Substitutions in an antibody Fv against a DUF4351 domain-containing protein

The starting design was an antibody Fv set against a largely helical patch on the DUF4351 domain-containing protein of Synechococcus elongatus. All structures and binding outcomes here were computed, not measured. Residues are numbered sequentially along each chain, without an antibody numbering scheme.

Target sequence: MPYITSIERISREEGRQEGRAEGFQQGEVAVVLRLLNRRLGQLSPAQTAQIQGLALEQVEELSESLLDFESIADLENWFSRQ

Starting design: VH: QVQLVQSGAEVVKPGASVKVSCKASGYTITDSFMHWVRQAPGQGLEWIGSIHIGYDLTNYAQKFQGRATLTVDTSISTAYMELSRLRSDDTAVYYCTRDPSPIPGGLGVWGKGTTVTVSS VL: DIVMTQTPLSLSVTPGQPASISCKSSQSLVRSGFGSFLSWYLQKPGQSPQSLIYKASNRASGVPDRFSGSGSGTDFTLKISRVEAEDVGVYYCGQNLQWPLTFGSGTKVEIK

In CDR-H2, heavy-chain Y55 lay against target V29, A30, L33, T48 and Q52, while its neighbours reached target R34, N37 and Q42. CDR-L3 met the target from L43 to A46. CDR-L1 covered target A46, A49 and Q50 and reached E76.

The first round tried light-chain F34S, replacing a CDR-L1 ring that rested on target A49 and Q50. The variant was predicted to be a worse binder than the starting design. It could not be placed reliably on the target. Small, polar serine probably supplied too little nonpolar surface to cover this part of the helix.

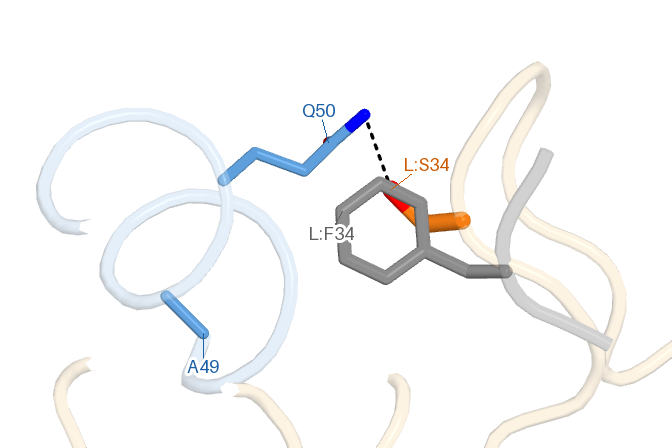
Light-chain F34S beside target A49 and Q50, with the old side chain gray, the new one orange and target residues blue. Dashes in these pictures mark polar contacts in a single prediction; the discussion ignores those that don't recur across predictions.

Heavy-chain T28P changed a CDR-H1 residue with no consistent contact with the target. The prediction suggested no real difference in affinity. Proline made no lasting contact either, and its backbone restriction was apparently tolerated this far from the interface.

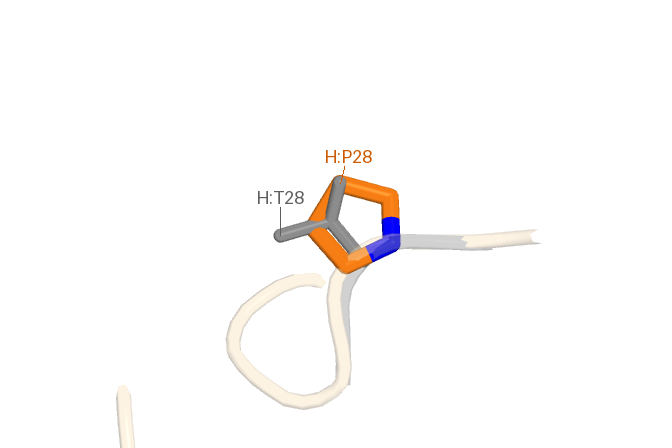
Heavy-chain T28P, with the old binder laid onto the new pose and no target residue near enough to draw.

Light-chain W99I replaced a CDR-L3 tryptophan that lay against target P45 and hydrogen-bonded to the backbone of L43. Predicted recognition of the target deteriorated. No dependable pose emerged. Isoleucine is hydrophobic, but it lacks both the flat face and the NH donor of the indole ring, and either could have mattered.

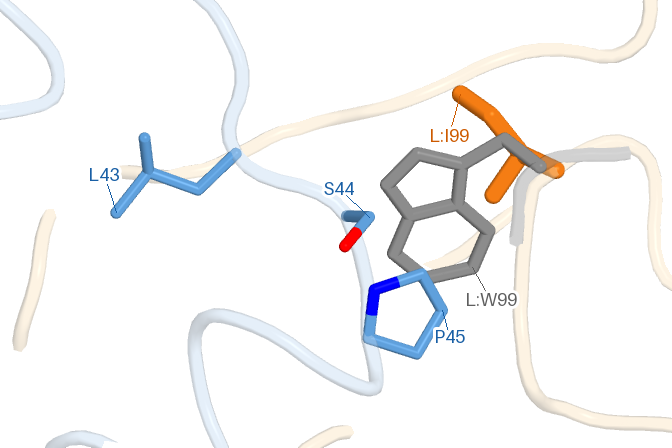
Light-chain W99I near target L43, S44 and P45, with the variant laid onto the earlier design's pose.

Light-chain R31Q altered a CDR-L1 arginine that touched target A46, hydrogen-bonded to Q50 and formed a salt bridge with E76. After the substitution, predicted affinity was higher, and the variant became the working design. Glutamine kept the A46 contact and hydrogen-bonded to both Q50 and E76. Light-chain S32 gained a backbone hydrogen bond to target Q50, while heavy-chain Y55 lost contact with target T48. The shorter, neutral side chain may have let the loop settle better against the helix, outweighing the salt bridge.

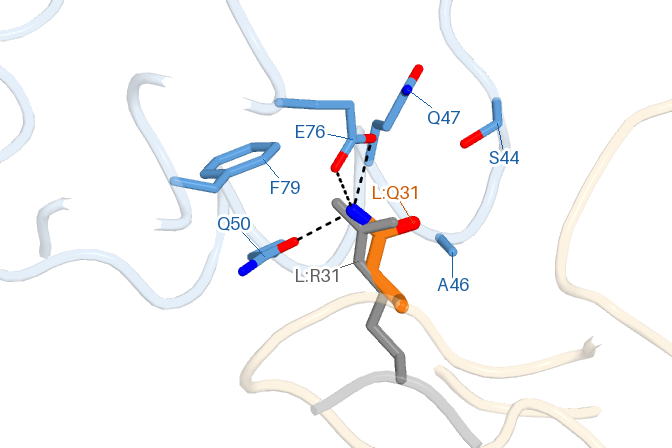
Light-chain R31Q among target S44, A46, Q47, Q50, E76 and F79.

Light-chain L97Y came next, in CDR-L3. In the working design, the leucine made a backbone hydrogen bond to target S44 and a backbone-to-backbone one with A46. For modelled binding, the substitution was beneficial, and it was carried forward. Tyrosine gave up the S44 bond but kept the A46 bond and also packed against that alanine. Its ring plausibly covered a small nonpolar surface that leucine had left unused.

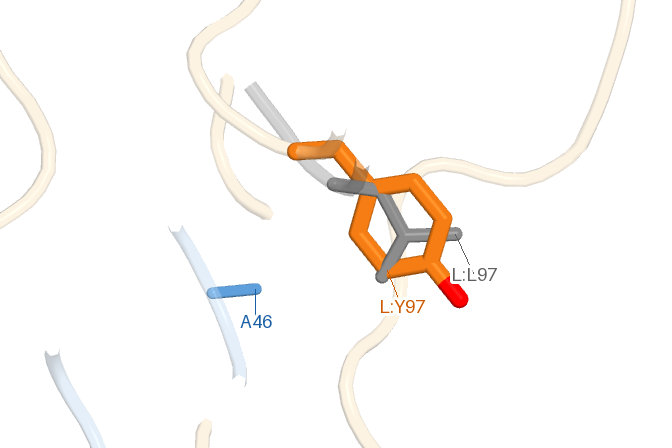
Light-chain L97Y beside target A46.

Heavy-chain Y55R replaced the tyrosine that contacted target V29, A30, L33 and Q52 and hydrogen-bonded to Q52. The variant was predicted to bind far worse than the working design. Arginine retained only the contacts with A30 and L33. A flexible, charged side chain was probably a poor match for this largely hydrophobic patch, and the Q52 bond was gone.

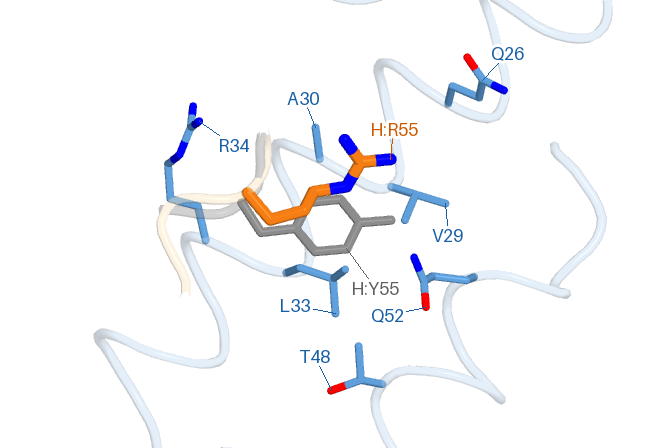
Heavy-chain Y55R among target Q26, V29, A30, L33, R34, T48 and Q52.

Light-chain F34Y added a hydroxyl to the ring lying on target A49 and Q50. The computed result pointed to a loss in affinity. Tyrosine kept both contacts and added a hydrogen bond to the A49 backbone, so the contacts alone did not explain the loss. The extra length, or the cost of taking a hydroxyl out of water, may have exceeded the bond's worth.

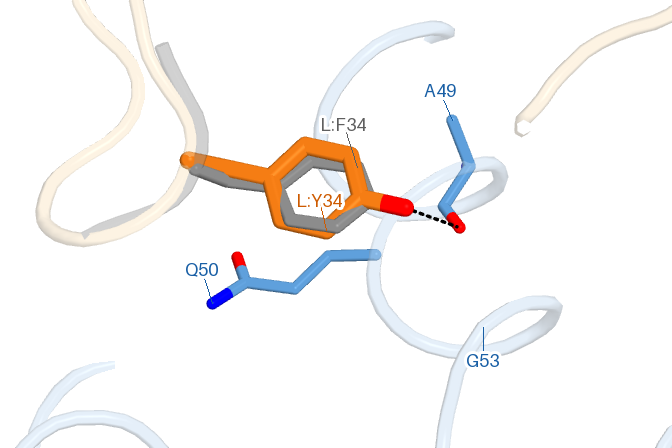
Light-chain F34Y near target A49, Q50 and G53.

Light-chain Q31Y replaced the glutamine that touched target A46 and hydrogen-bonded to Q50 and E76. Recognition was predicted to deteriorate sharply. Tyrosine spread over A46, Q47 and Q50 and kept the Q50 bond, but lost the one to E76. Since arginine had also fared less well than glutamine, this position seemed to prefer a polar side chain of modest size.

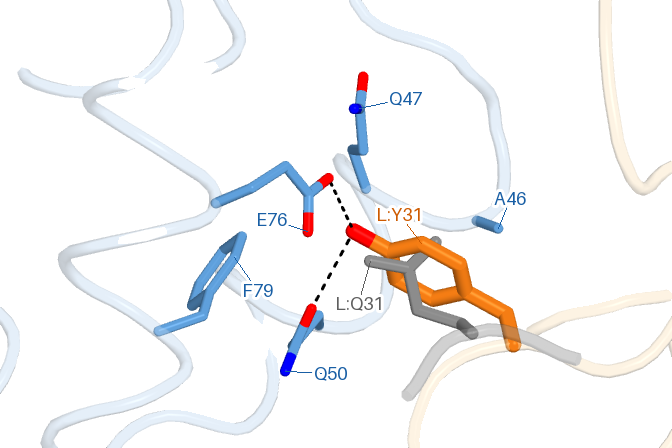
Light-chain Q31Y among target A46, Q47, Q50, E76 and F79.

Heavy-chain G54D put a charged side chain where glycine had only grazed target A30 and R34. Predicted affinity was about the same, so glycine stayed. Aspartate made a backbone hydrogen bond to target R34. Heavy-chain D56 gained contact with target R34 and a salt bridge with R38, and heavy-chain F33 reached target T48, while heavy-chain Y55 left target V29. The added contacts brought no evident net benefit.

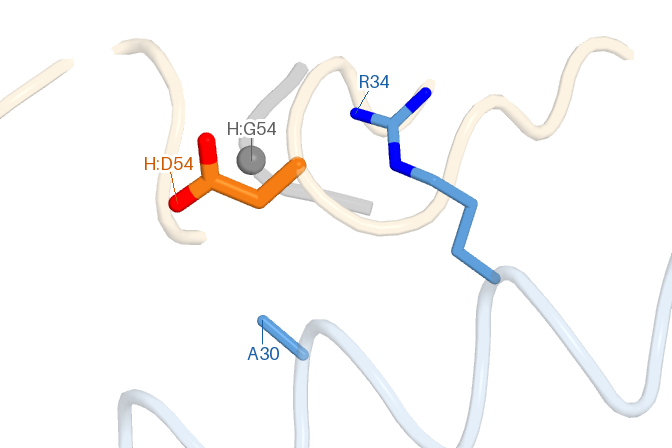
Heavy-chain G54D beside target A30 and R34.

Light-chain W99F exchanged the tryptophan, now resting on target Q42 and P45 and still bonded to the L43 backbone, for a smaller aromatic residue. For predicted binding, this was very harmful. The variant had no trustworthy placement on the target. Taken with the isoleucine result, this suggested that neither hydrophobicity nor aromaticity sufficed, and that the indole's NH, its size or both were needed.

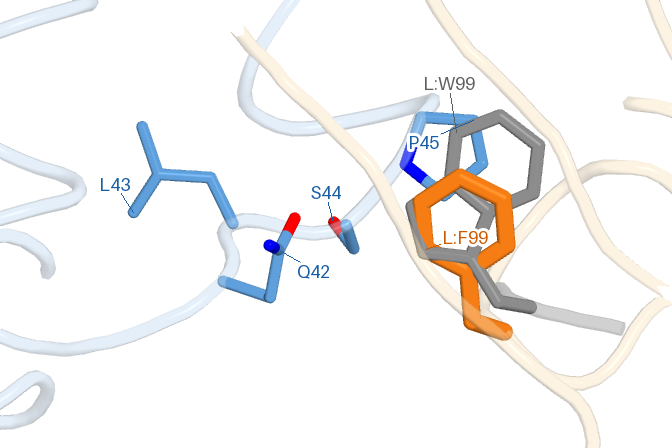
Light-chain W99F near target Q42, L43, S44 and P45.

Light-chain N96D changed a CDR-L3 asparagine that only brushed target P45 and A46. The variant was a far worse predicted binder than the working design. Aspartate remained just as marginal in its contacts, while light-chain Q31 gained packing against target Q50 and lost its bond to E76. These small shifts hardly accounted for the drop. Perhaps the charge was poorly accommodated, or the amide had helped shape the loop.

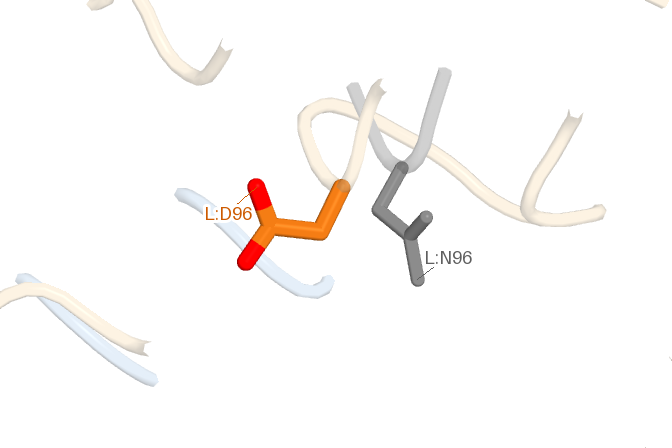
Light-chain N96D, with no target residue near enough to draw.

Heavy-chain Y55W enlarged the ring that met target V29, A30 and L33 and both touched and hydrogen-bonded to Q52. The prediction indicated a large loss in affinity. Tryptophan contacted target A30, L33, T48 and Q52, and light-chain Q31 gained packing against target Q50. As with arginine, the V29 contact and the Q52 hydrogen bond disappeared, suggesting that tyrosine's shape and hydroxyl together suited this site.

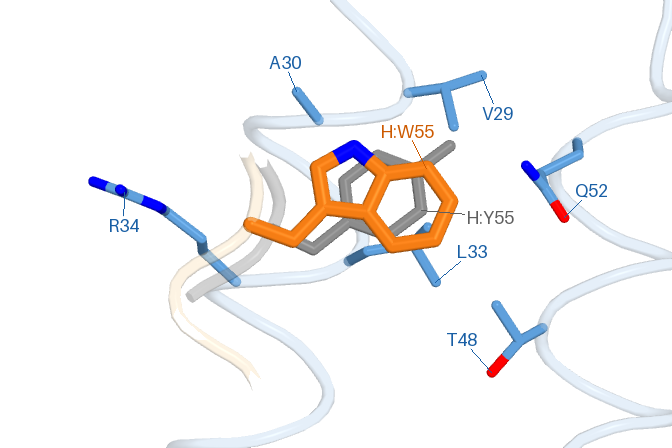
Heavy-chain Y55W among target V29, A30, L33, R34, T48 and Q52.

Heavy-chain G54R returned to the glycine at the fringe of target A30 and R34. Predicted recognition continued essentially unaltered, and the substitution was not kept. Arginine leaned on A30 and made a backbone hydrogen bond to R34. Heavy-chain F33 reached target T48, and light-chain Q31 traded its bond to target E76 for packing on Q50. With either charge tolerated, the side chain at position 54 probably remained largely exposed to solvent.

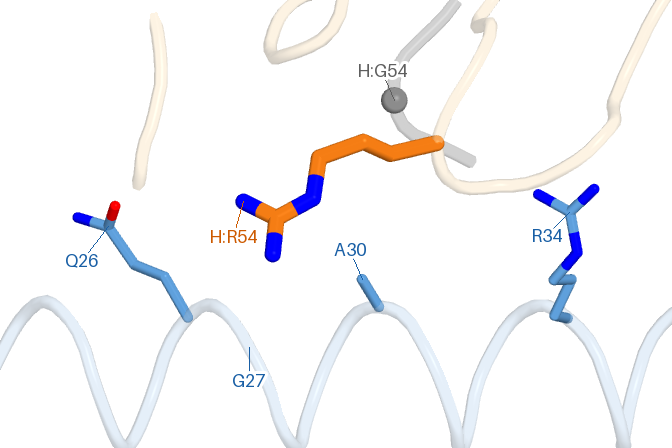
Heavy-chain G54R near target Q26, G27, A30 and R34.

Light-chain F34V replaced the ring over target A49 and Q50 with a short, branched side chain. Predicted affinity was higher, and this variant became the working design. Valine touched only Q50. Heavy-chain Y55 and T58 gained backbone hydrogen bonds to target N37 and Q42, respectively, and heavy-chain D56 met target R34. Contact between heavy-chain Y55 and target V29 was lost, as was the bond from light-chain Q31 to target E76. A compact hydrophobic residue may have allowed the whole Fv to seat better while keeping nonpolar cover that serine lacked.

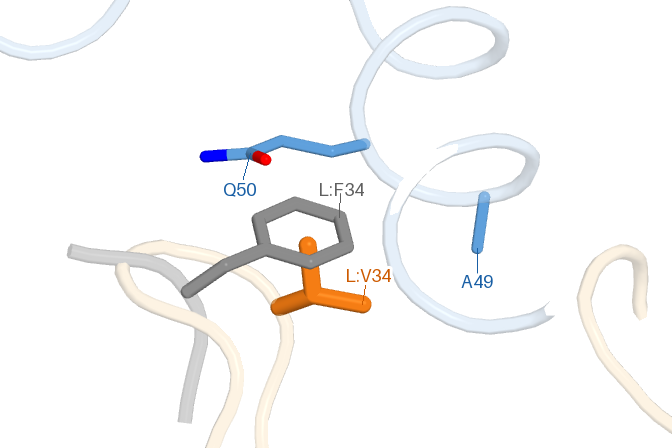
Light-chain F34V beside target A49 and Q50.

Light-chain G33N added a side chain at a CDR-L1 position without steady contact with the target. For modelled binding, it was inconsequential, and glycine was retained. Asparagine did not engage the target either and presumably faced solvent.

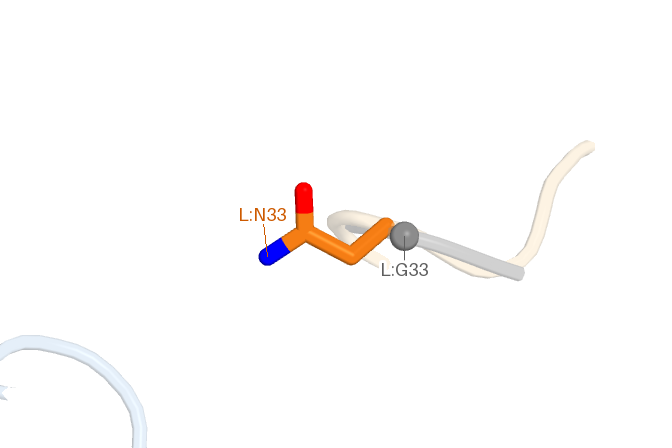
Light-chain G33N, with no target residue near enough to draw.

The best design overall carried light-chain R31Q+F34V+L97Y. It was predicted to bind far better than the starting design, with moderate confidence in the modelled interface.

Final design: VH: QVQLVQSGAEVVKPGASVKVSCKASGYTITDSFMHWVRQAPGQGLEWIGSIHIGYDLTNYAQKFQGRATLTVDTSISTAYMELSRLRSDDTAVYYCTRDPSPIPGGLGVWGKGTTVTVSS VL: DIVMTQTPLSLSVTPGQPASISCKSSQSLVQSGVGSFLSWYLQKPGQSPQSLIYKASNRASGVPDRFSGSGSGTDFTLKISRVEAEDVGVYYCGQNYQWPLTFGSGTKVEIK

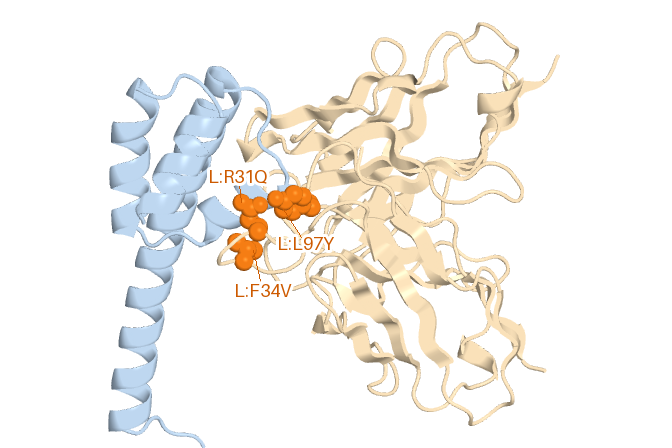
The whole final complex, with the target pale blue, the binder pale orange and side chains that differ from the start shown as orange spheres.

Against this target, the predictions favored two aromatic anchors. Heavy-chain Y55 covered target A30, L33 and T48 and hydrogen-bonded to Q52, while light-chain W99 lay on target P45 and bonded to the L43 backbone. Around target A46 and Q50, the favored light-chain residues were a neutral amide at 31, a compact hydrophobic side chain at 34 and tyrosine at 97. Heavy-chain D56 through N59 supported the interface along target R34, N37 and Q42, with heavy-chain P102 and light-chain F37 at target A49, though none of these was varied. Heavy-chain 28 and 54 and light-chain 33 tolerated the substitutions tried but offered no gain.

The predictions argued against replacing either anchor, even with another aromatic residue, and against tyrosine at light-chain 31, serine or tyrosine at light-chain 34, and aspartate at light-chain 96. They appeared to favor side chains of fitting size and polarity over those that merely added contacts.